# A nanobody against the Campylobacter EcoPI Mod protein

A tryptophan projects from a helix of the target, next to a β-strand that runs out toward the C-terminus, and the long CDR3 loop of a nanobody settles against both. The target is the Mod enzyme of the type III restriction-modification system EcoPI from Campylobacter, or possibly just one domain of it. Every structure and binding effect described here is computed, and none has been measured.

Target sequence: MTALLTTFAVYDGIKLTDEPKRVDLEGYEGYYAQKKLYLINENFNGKNLKALVEKIDSDKEFAPEKIVIYEPSFESSRWRELDEVIKNYANKKNLQISLIARH

Starting nanobody: EVQLVESGGGLVQPGGSLRLSCTASGMIYNIKTMGWYRQAPGNQRELAATISGGGSTNYADSVKGRFTISRDKNTVYLQMNSLKPEDTAVYYCHLLLREGPNVEHEYWGQGTQVTVSS

In silico complex, binder last:
Amino acid sequence: MTALLTTFAVYDGIKLTDEPKRVDLEGYEGYYAQKKLYLINENFNGKNLKALVEKIDSDKEFAPEKIVIYEPSFESSRWRELDEVIKNYANKKNLQISLIARH
Amino acid sequence: EVQLVESGGGLVQPGGSLRLSCTASGMIYNIKTMGWYRQAPGNQRELAATISGGGSTNYADSVKGRFTISRDKNTVYLQMNSLKPEDTAVYYCHLLLREGPNVEHEYWGQGTQVTVSS
Repeated sequence: MTALLTTFAVYDGIKLTDEPKRVDLEGYEGYYAQKKLYLINENFNGKNLKALVEKIDSDKEFAPEKIVIYEPSFESSRWRELDEVIKNYANKKNLQISLIARH
Repeated sequence: EVQLVESGGGLVQPGGSLRLSCTASGMIYNIKTMGWYRQAPGNQRELAATISGGGSTNYADSVKGRFTISRDKNTVYLQMNSLKPEDTAVYYCHLLLREGPNVEHEYWGQGTQVTVSS
């Protein structure tokens, strides 16, 4: 877990001394830094997705421009749902949020 | 599944040349960019060069005029001339595939070592 997050942070040029902040999404732990949200853990579900949208909507300090998922941790139907929900939300709010499926 | 296979690294004297290649195999569609990032010991990974699906290139300032990126279908090449000790790093092939307007799939190679030393 920690090793994978470190690897992703290195890929994105995030210094290890500025490690991503933990973000709780109704029991699912994401990681946030430099407007990038990392979803690398297994078992992301619809409750977590709802919490994600609510946090973006309510927390001014949480404004991801990219959502990076670790593709092997997600069932295909689950990350497709994430894509659709985030796309619709971003369009409604006139935001730019990209999804990166990192393999 | 998509795989990136890199080759061409090695040991070379300052002023020398190397040519890196990387072939993407599997179902390759809608290439946004292919390219090379590099990482020296103790440093963050940095862009060296990228080429878009349409052929537009982008280079780090530190390699402009010395490195040339090119692509033939699913194979990307990096011609590295006038190599300096500062170019010593592991070079990673990078592939971005576009799926629709908001989704990208990202792949990294295993890396190939380039060492510039007398």

Numbering runs sequentially along each chain, with no antibody scheme. The tryptophan is target W79, and the strand is target L99 to R102. At the start, binder residues 102 to 106 pair with this stretch through backbone hydrogen bonds, while binder framework residues Q44, R45 and W108 cover a patch around target Y11 and G13. Each step changes the binder and is compared with the parent, the best design up to that point. Substitutions lie in CDR3 unless noted.

## Step 1: N102T + H105Q

Binder N102 pairs its backbone with target L99, and binder H105 lies against target W79, A101 and H103, hydrogen bonding to the last. The variant ranks lower and has no reliable placement on the target. A β-branched threonine might strain the loop, or glutamine might fit less well than the flat ring, but the two effects cannot be separated.

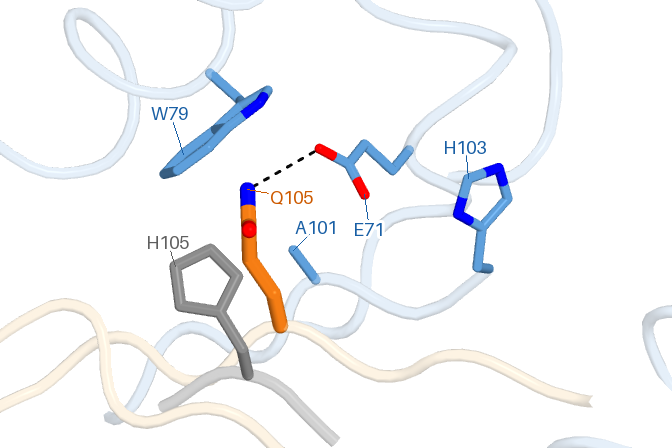
Binder H105Q beside target E71, W79, A101 and H103, with the old side chain gray, the new one orange and target residues blue. Here and below, any dashes link polar atoms that lie close in one sampled model; the text follows the consensus of the predictions, so the two can differ.

## Step 2: V103W + H105K

Binder V103 nestles among target W79, D83 and L99, between helix and strand, and binder H105 meets W79 from further along the loop. This pair ranks lower, without a convincing docked structure. An indole may be too large for the valine's recess, although the lysine could also be responsible.

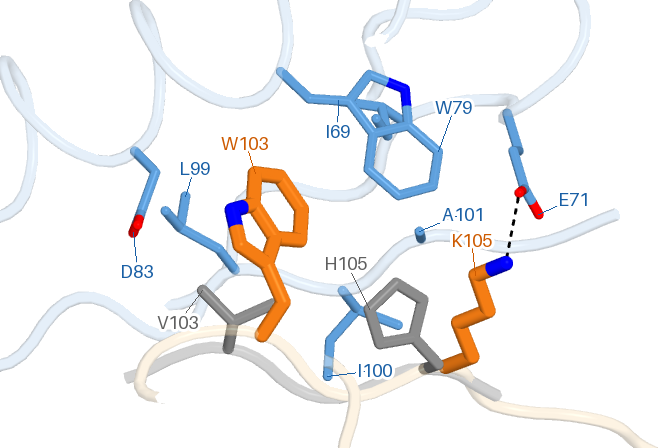
Binder V103W + H105K with target I69, E71, W79, D83 and L99 to A101.

## Step 3: E106L

Binder E106 forms a salt bridge with target R102 and backbone hydrogen bonds with target A101 and H103. With leucine the design ranks lower, and its position on the target becomes uncertain. Leucine offers the same backbone groups but no charge, so the likely cost is the lost pairing with the arginine.

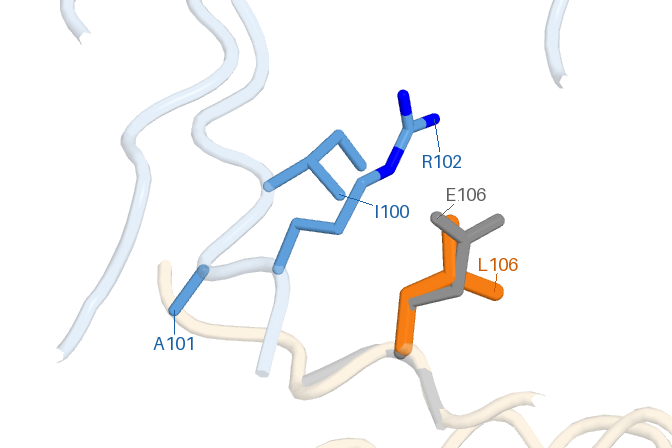
Binder E106L, laid onto the parent's pose, near target I100, A101 and R102.

## Step 4: Y29S + E99Y

Binder Y29, in CDR1, has no lasting contact with the target, whereas binder E99 makes a salt bridge to target R80. Together the substitutions rank lower, and no dependable complex emerges. Tyrosine may suit this charged surroundings poorly, or the CDR1 change may disturb the nanobody's own loops.

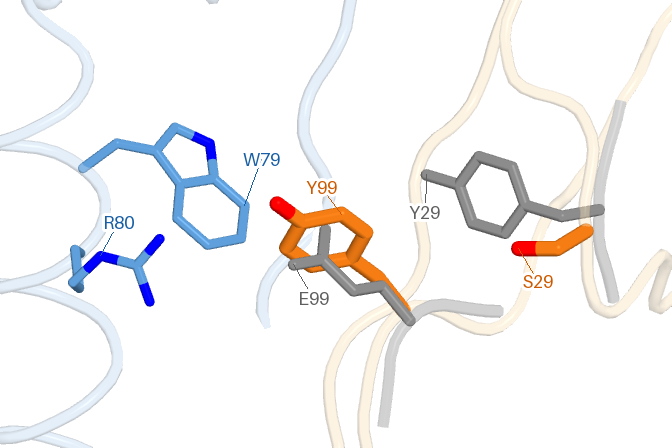
Binder Y29S + E99Y, with target W79 and R80.

## Step 5: E99K + V103I

This step reverses the charge that faces target R80 and adds a carbon to the valine resting on target W79, D83 and L99. The design ranks higher and becomes the parent.

Binder I103 keeps the valine's neighbours, reaches target A101, and hydrogen bonds through its backbone to target D83. Binder K99 only grazes target W79. The loop also resettles: the backbone of binder N102 trades target L99 for D83, and binder H105 trades target H103 for E71. Better filling of the recess is a plausible cause, though the lysine may share the credit.

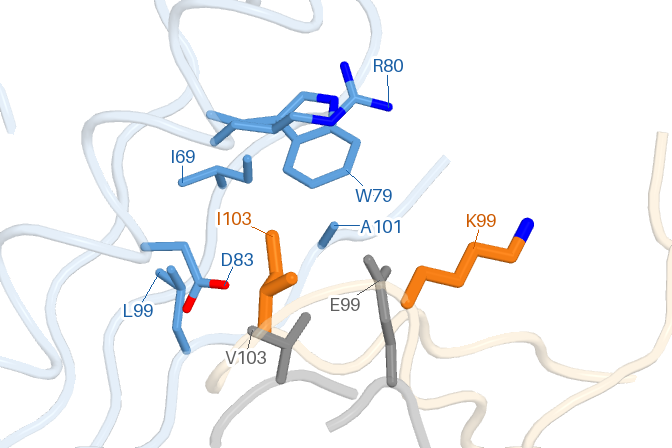
Binder E99K + V103I among target I69, W79, R80, D83, L99 and A101.

## Step 6: E106D

In the new parent, binder E106 lies on target I100 and R102, with a salt bridge to the arginine and backbone pairing to target A101. Shortening it by a methylene ranks much higher, and D106 is carried forward.

Aspartate keeps all of those contacts, so they alone do not explain the gain. Elsewhere, binder K99 now rests on target W79 and forms a salt bridge with target E71, and binder Q44 reaches target K15. The shorter, less flexible acid may hold the loop in a better position.

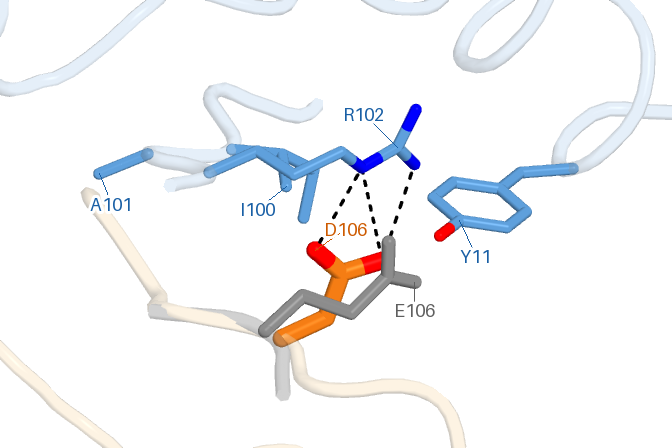
Binder E106D with target Y11, I100, A101 and R102.

## Step 7: P101Y + I103L

Binder P101 only brushes target D83 and K87, while binder I103 fills the recess by target W79. The ranking is essentially unchanged, so the parent stays. Binder Y101 lies on target K87 and makes a backbone hydrogen bond to D83, and binder L103 adds target I100 to the isoleucine's contacts. Both seem tolerated, unless a gain at one hides a loss at the other.

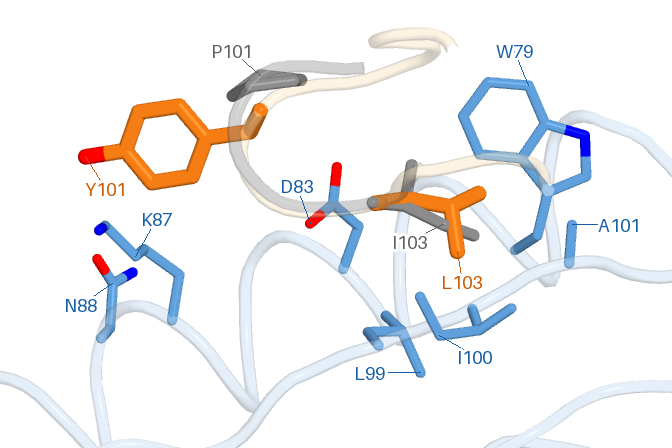
Binder P101Y + I103L near target W79, D83, K87, N88 and L99 to A101.

## Step 8: E104I

Binder E104 sits in the middle of the paired strand, its backbone bonded to target L99 and A101. Isoleucine here ranks much lower. The backbone bonds survive and the new side chain even touches target I100, so the contacts offer no explanation. Perhaps this position needs to stay polar or acidic.

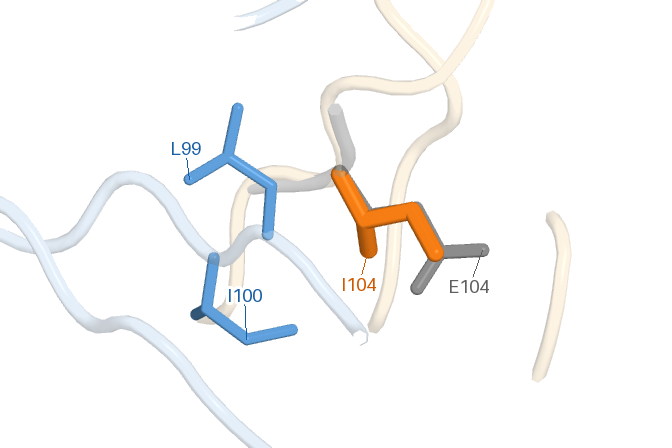
Binder E104I beside target L99 and I100.

## Step 9: K99R + I103V

Binder K99 pairs with target E71 and lies across target W79 and A101; binder I103 occupies the recess alongside. Conservative as both substitutions are, the variant ranks far lower and cannot be placed with confidence. The broad guanidinium may not fit where lysine does, and valine may leave a gap, but this pair cannot tell us which matters.

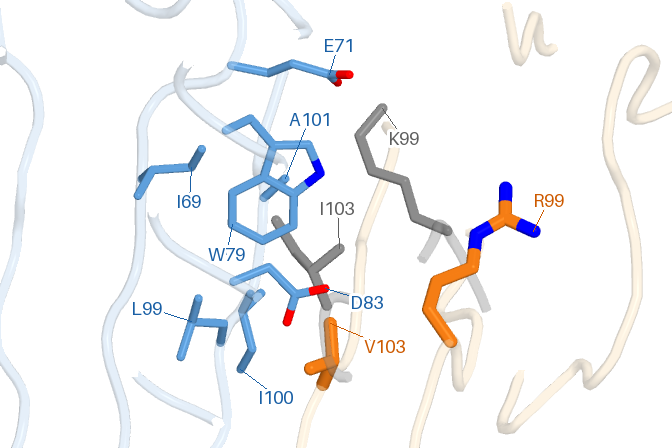
Binder K99R + I103V with target I69, E71, W79, D83 and L99 to A101.

## Step 10: I103V

Now the valine comes alone, replacing the isoleucine that touches target W79, D83, L99 and A101. It ranks much lower. Binder V103 retains only W79, the backbone bond to D83 disappears, and binder K99 loses its hold on target E71, W79 and A101. The extra carbon apparently seats this whole part of the loop. Its removal could account for step 9 without any fault in the arginine.

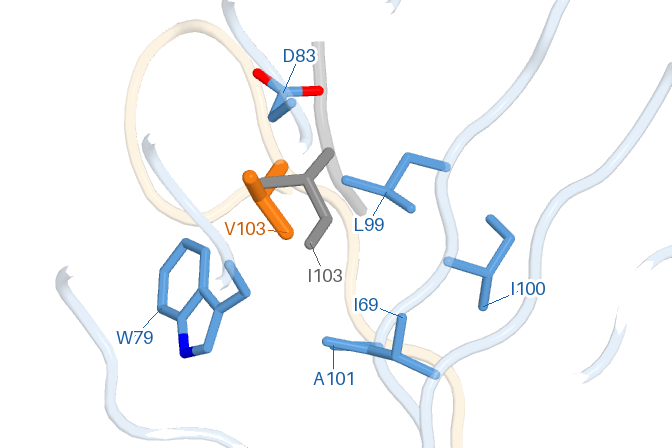
Binder I103V among target I69, W79, D83 and L99 to A101.

## Step 11: L96M + E104F

Binder L96 makes glancing contact with target I100, and binder E104 pairs with the target strand. The result ranks far lower, with no trustworthy binding geometry. A hydrophobic residue at 104 again accompanies a large drop, which fits step 8, though the methionine may contribute.

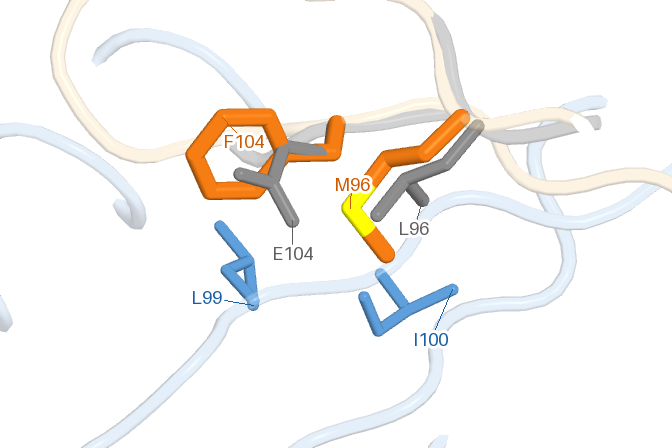
Binder L96M + E104F near target L99 and I100.

## Step 12: N102H + D106E

Binder N102 leans on target K87 and bonds through its backbone to target D83, while binder D106 holds target R102. This combination ranks much lower. Both new residues keep the old contacts, and binder H102 adds a hydrogen bond to the backbone of target I97. However, binder K99 slips off target W79 and A101, and binder Q44 leaves target K15. That partly undoes step 6, making the glutamate the likelier cause.

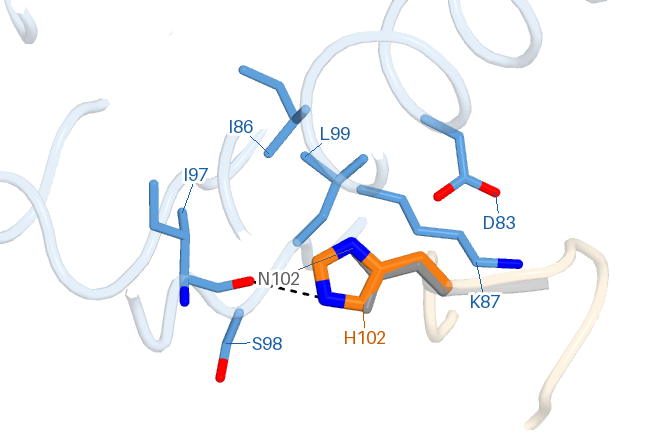
Binder N102H with target D83, I86, K87 and I97 to L99.

## Step 13: P101V + N102F

Both positions face the target helix, where binder P101 skims D83 and K87 and binder N102 makes its backbone bond to D83. The pair ranks higher and gives a new parent.

Binder F102 keeps that bond and spreads over target I86, K87, I97 and L99, a largely hydrophobic patch that asparagine left mostly uncovered. Valine supplies the backbone NH that proline lacks, and binder V101 bonds to target D83 while resting on K87. Binder I103 also extends to target I69 and I100. Either substitution, or both, could produce the gain.

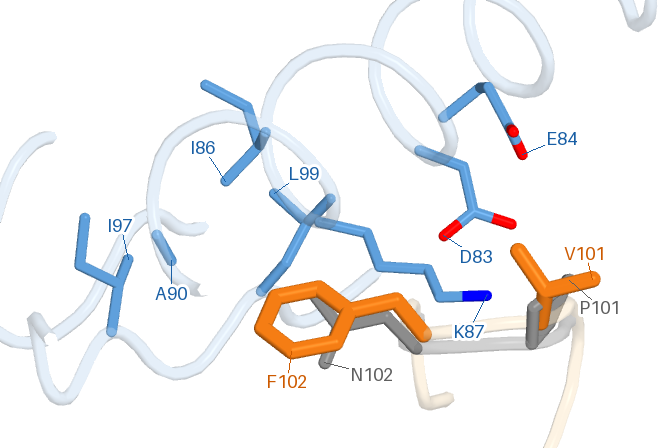
Binder P101V + N102F against target D83, E84, I86, K87, A90, I97 and L99.

## Step 14: G100R

Binder G100 passes lightly over target W79 and D83. Arginine ranks far lower, and the model no longer settles on a clear complex. Despite the acidic residues nearby, there may be no room for a long side chain, or the turn may need backbone angles that favor glycine.

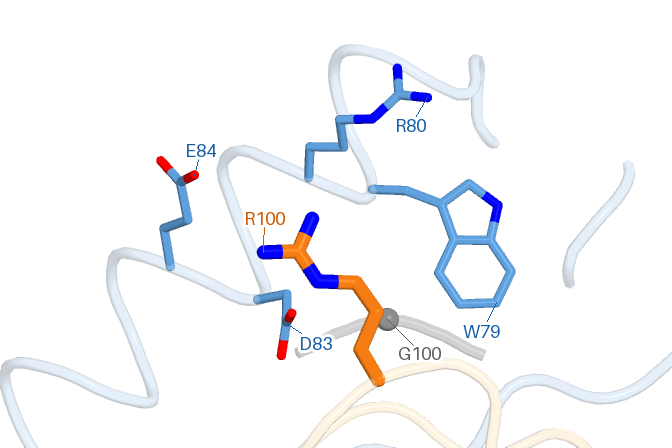
Binder G100R near target W79, R80, D83 and E84.

## Step 15: F102W + E104D

Binder F102 covers the patch around target I86 and I97, and binder E104 pairs with target L99 and A101. The variant ranks level with the parent, which is retained. Binder W102 gives up target I86, reaches N91 and hydrogen bonds to the backbone of I97, apparently an even exchange. Binder D104 preserves the strand pairing, consistent with an acid suiting that position.

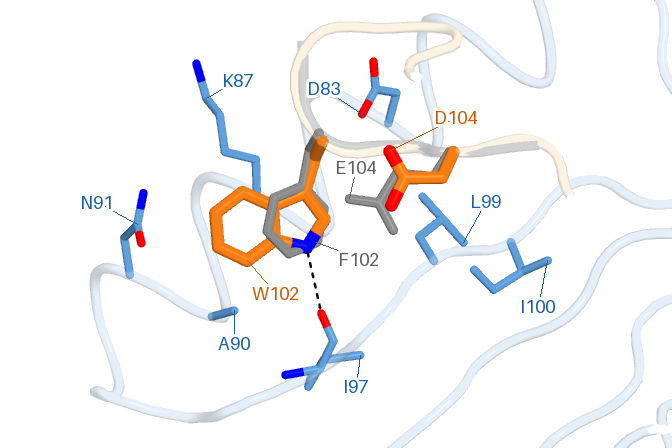
Binder F102W + E104D with target D83, K87, A90, N91, I97, L99 and I100.

## Step 16: F102L

Leucine replaces the ring that lies on target I86, K87, I97 and L99. The ranking hardly moves, and phenylalanine stays. Binder L102 loses target I97 but keeps the other contacts, including the backbone bond to D83. The patch seems to need hydrophobic cover without requiring an aromatic ring.

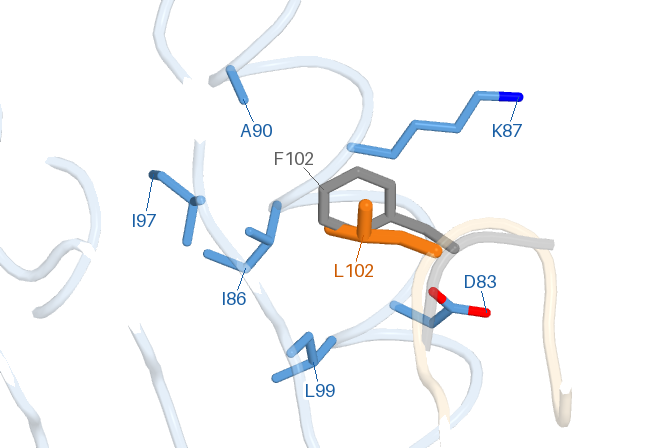
Binder F102L against target D83, I86, K87, A90, I97 and L99.

## Step 17: V101G + Y107M

Binder V101 touches target K87 and bonds to D83, while binder Y107 has no persistent target contact in this parent. The design ranks much lower and lacks a well-defined pose. A glycine next to binder G100 could leave the turn too flexible, or the tyrosine may support the loop from within the nanobody.

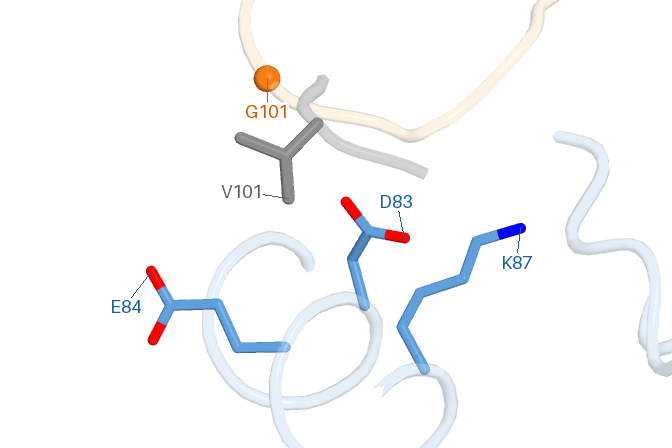
Binder V101G beside target D83, E84 and K87.

## Step 18: F102Y + H105I

Binder F102 sits on its hydrophobic patch, and binder H105 hydrogen bonds to target E71, H103 and the backbone of A101 while lying against A101 and R102. This variant ranks far lower, with its docking left in doubt. Since position 102 accepts both tryptophan and leucine, suspicion falls on a branched hydrophobe among the histidine's polar partners, though the tyrosine hydroxyl is not cleared.

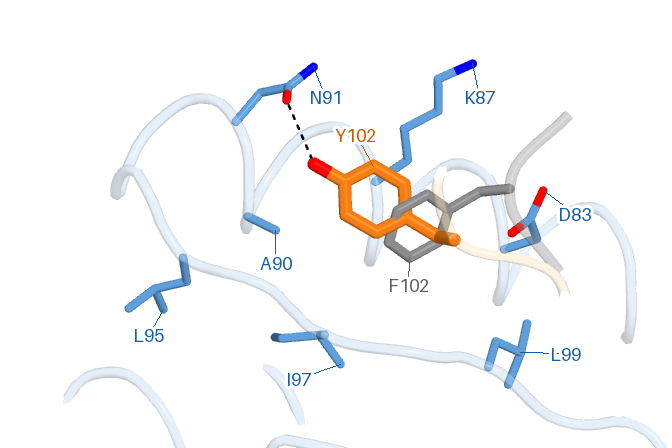
Binder F102Y with target D83, K87, A90, N91, L95, I97 and L99.

## Step 19: N30G + H105S

Binder N30, in CDR1, makes no sustained contact with the target, in contrast to binder H105 with its bonds to target E71, A101 and H103. The pair ranks about the same as the parent and is not carried forward. Binder G30 stays clear of the target, and binder S105 barely reaches target A101. The histidine's bonds therefore look dispensable, so the earlier losses involving 105 may reflect poorly fitting replacements or their companion substitutions.

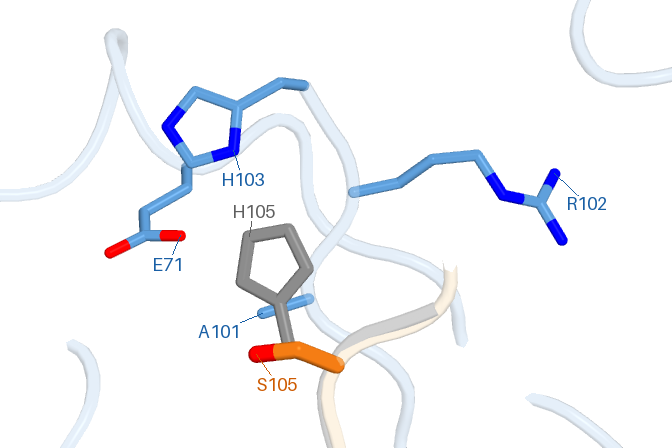
Binder H105S near target E71, A101, R102 and H103.

## The best design and what the target favors

The best design comes from step 13 and carries E99K + P101V + N102F + V103I + E106D. It ranks far higher than the start, and its interface is predicted with confidence.

Final nanobody: EVQLVESGGGLVQPGGSLRLSCTASGMIYNIKTMGWYRQAPGNQRELAATISGGGSTNYADSVKGRFTISRDKNTVYLQMNSLKPEDTAVYYCHLLLRKGVFIEHDYWGQGTQVTVSS

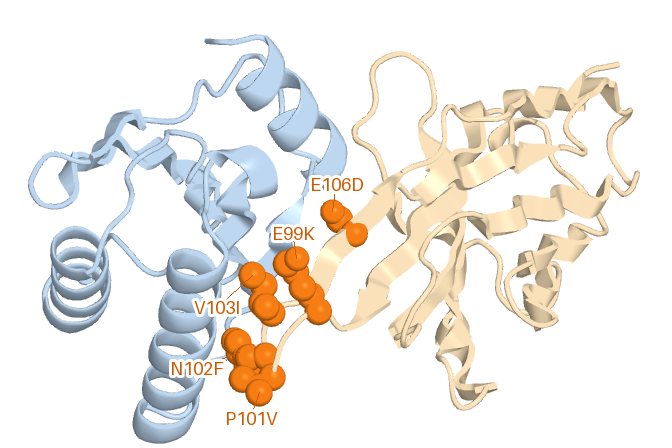
The whole final complex, with the target pale blue, the binder pale orange and side chains that differ from the start as orange spheres.

The predictions favor a CDR3 that pairs with the target strand while filling the space between that strand and the W79 helix. The clearest preferences are at binder 103 and 106. Position 103 wants isoleucine, or possibly leucine, against target W79, L99 and A101, and valine appears too small. Position 106 wants aspartate opposite target R102, with glutamate well behind and leucine unfavorable.

At the loop's tip, the predictions favor a sizeable hydrophobe at binder 102, such as phenylalanine or leucine, over target I86 and L99. The backbone of binder 101 to 103 bonds to target D83, with valine a suitable choice at 101. Lysine at binder 99 reaches target E71, although its contribution is never isolated. Binder 105 accepts histidine or serine, and framework Q44, R45 and W108 cover the patch around target Y11, G13 and K15, untested by substitution.

The modelled interface argues for keeping glycine at binder 100 and an acid at 104, and against arginine at the former or hydrophobes at the latter. Tryptophan at 103, glycine at 101 and isoleucine at 105 also deserve caution, though each appears only alongside another change.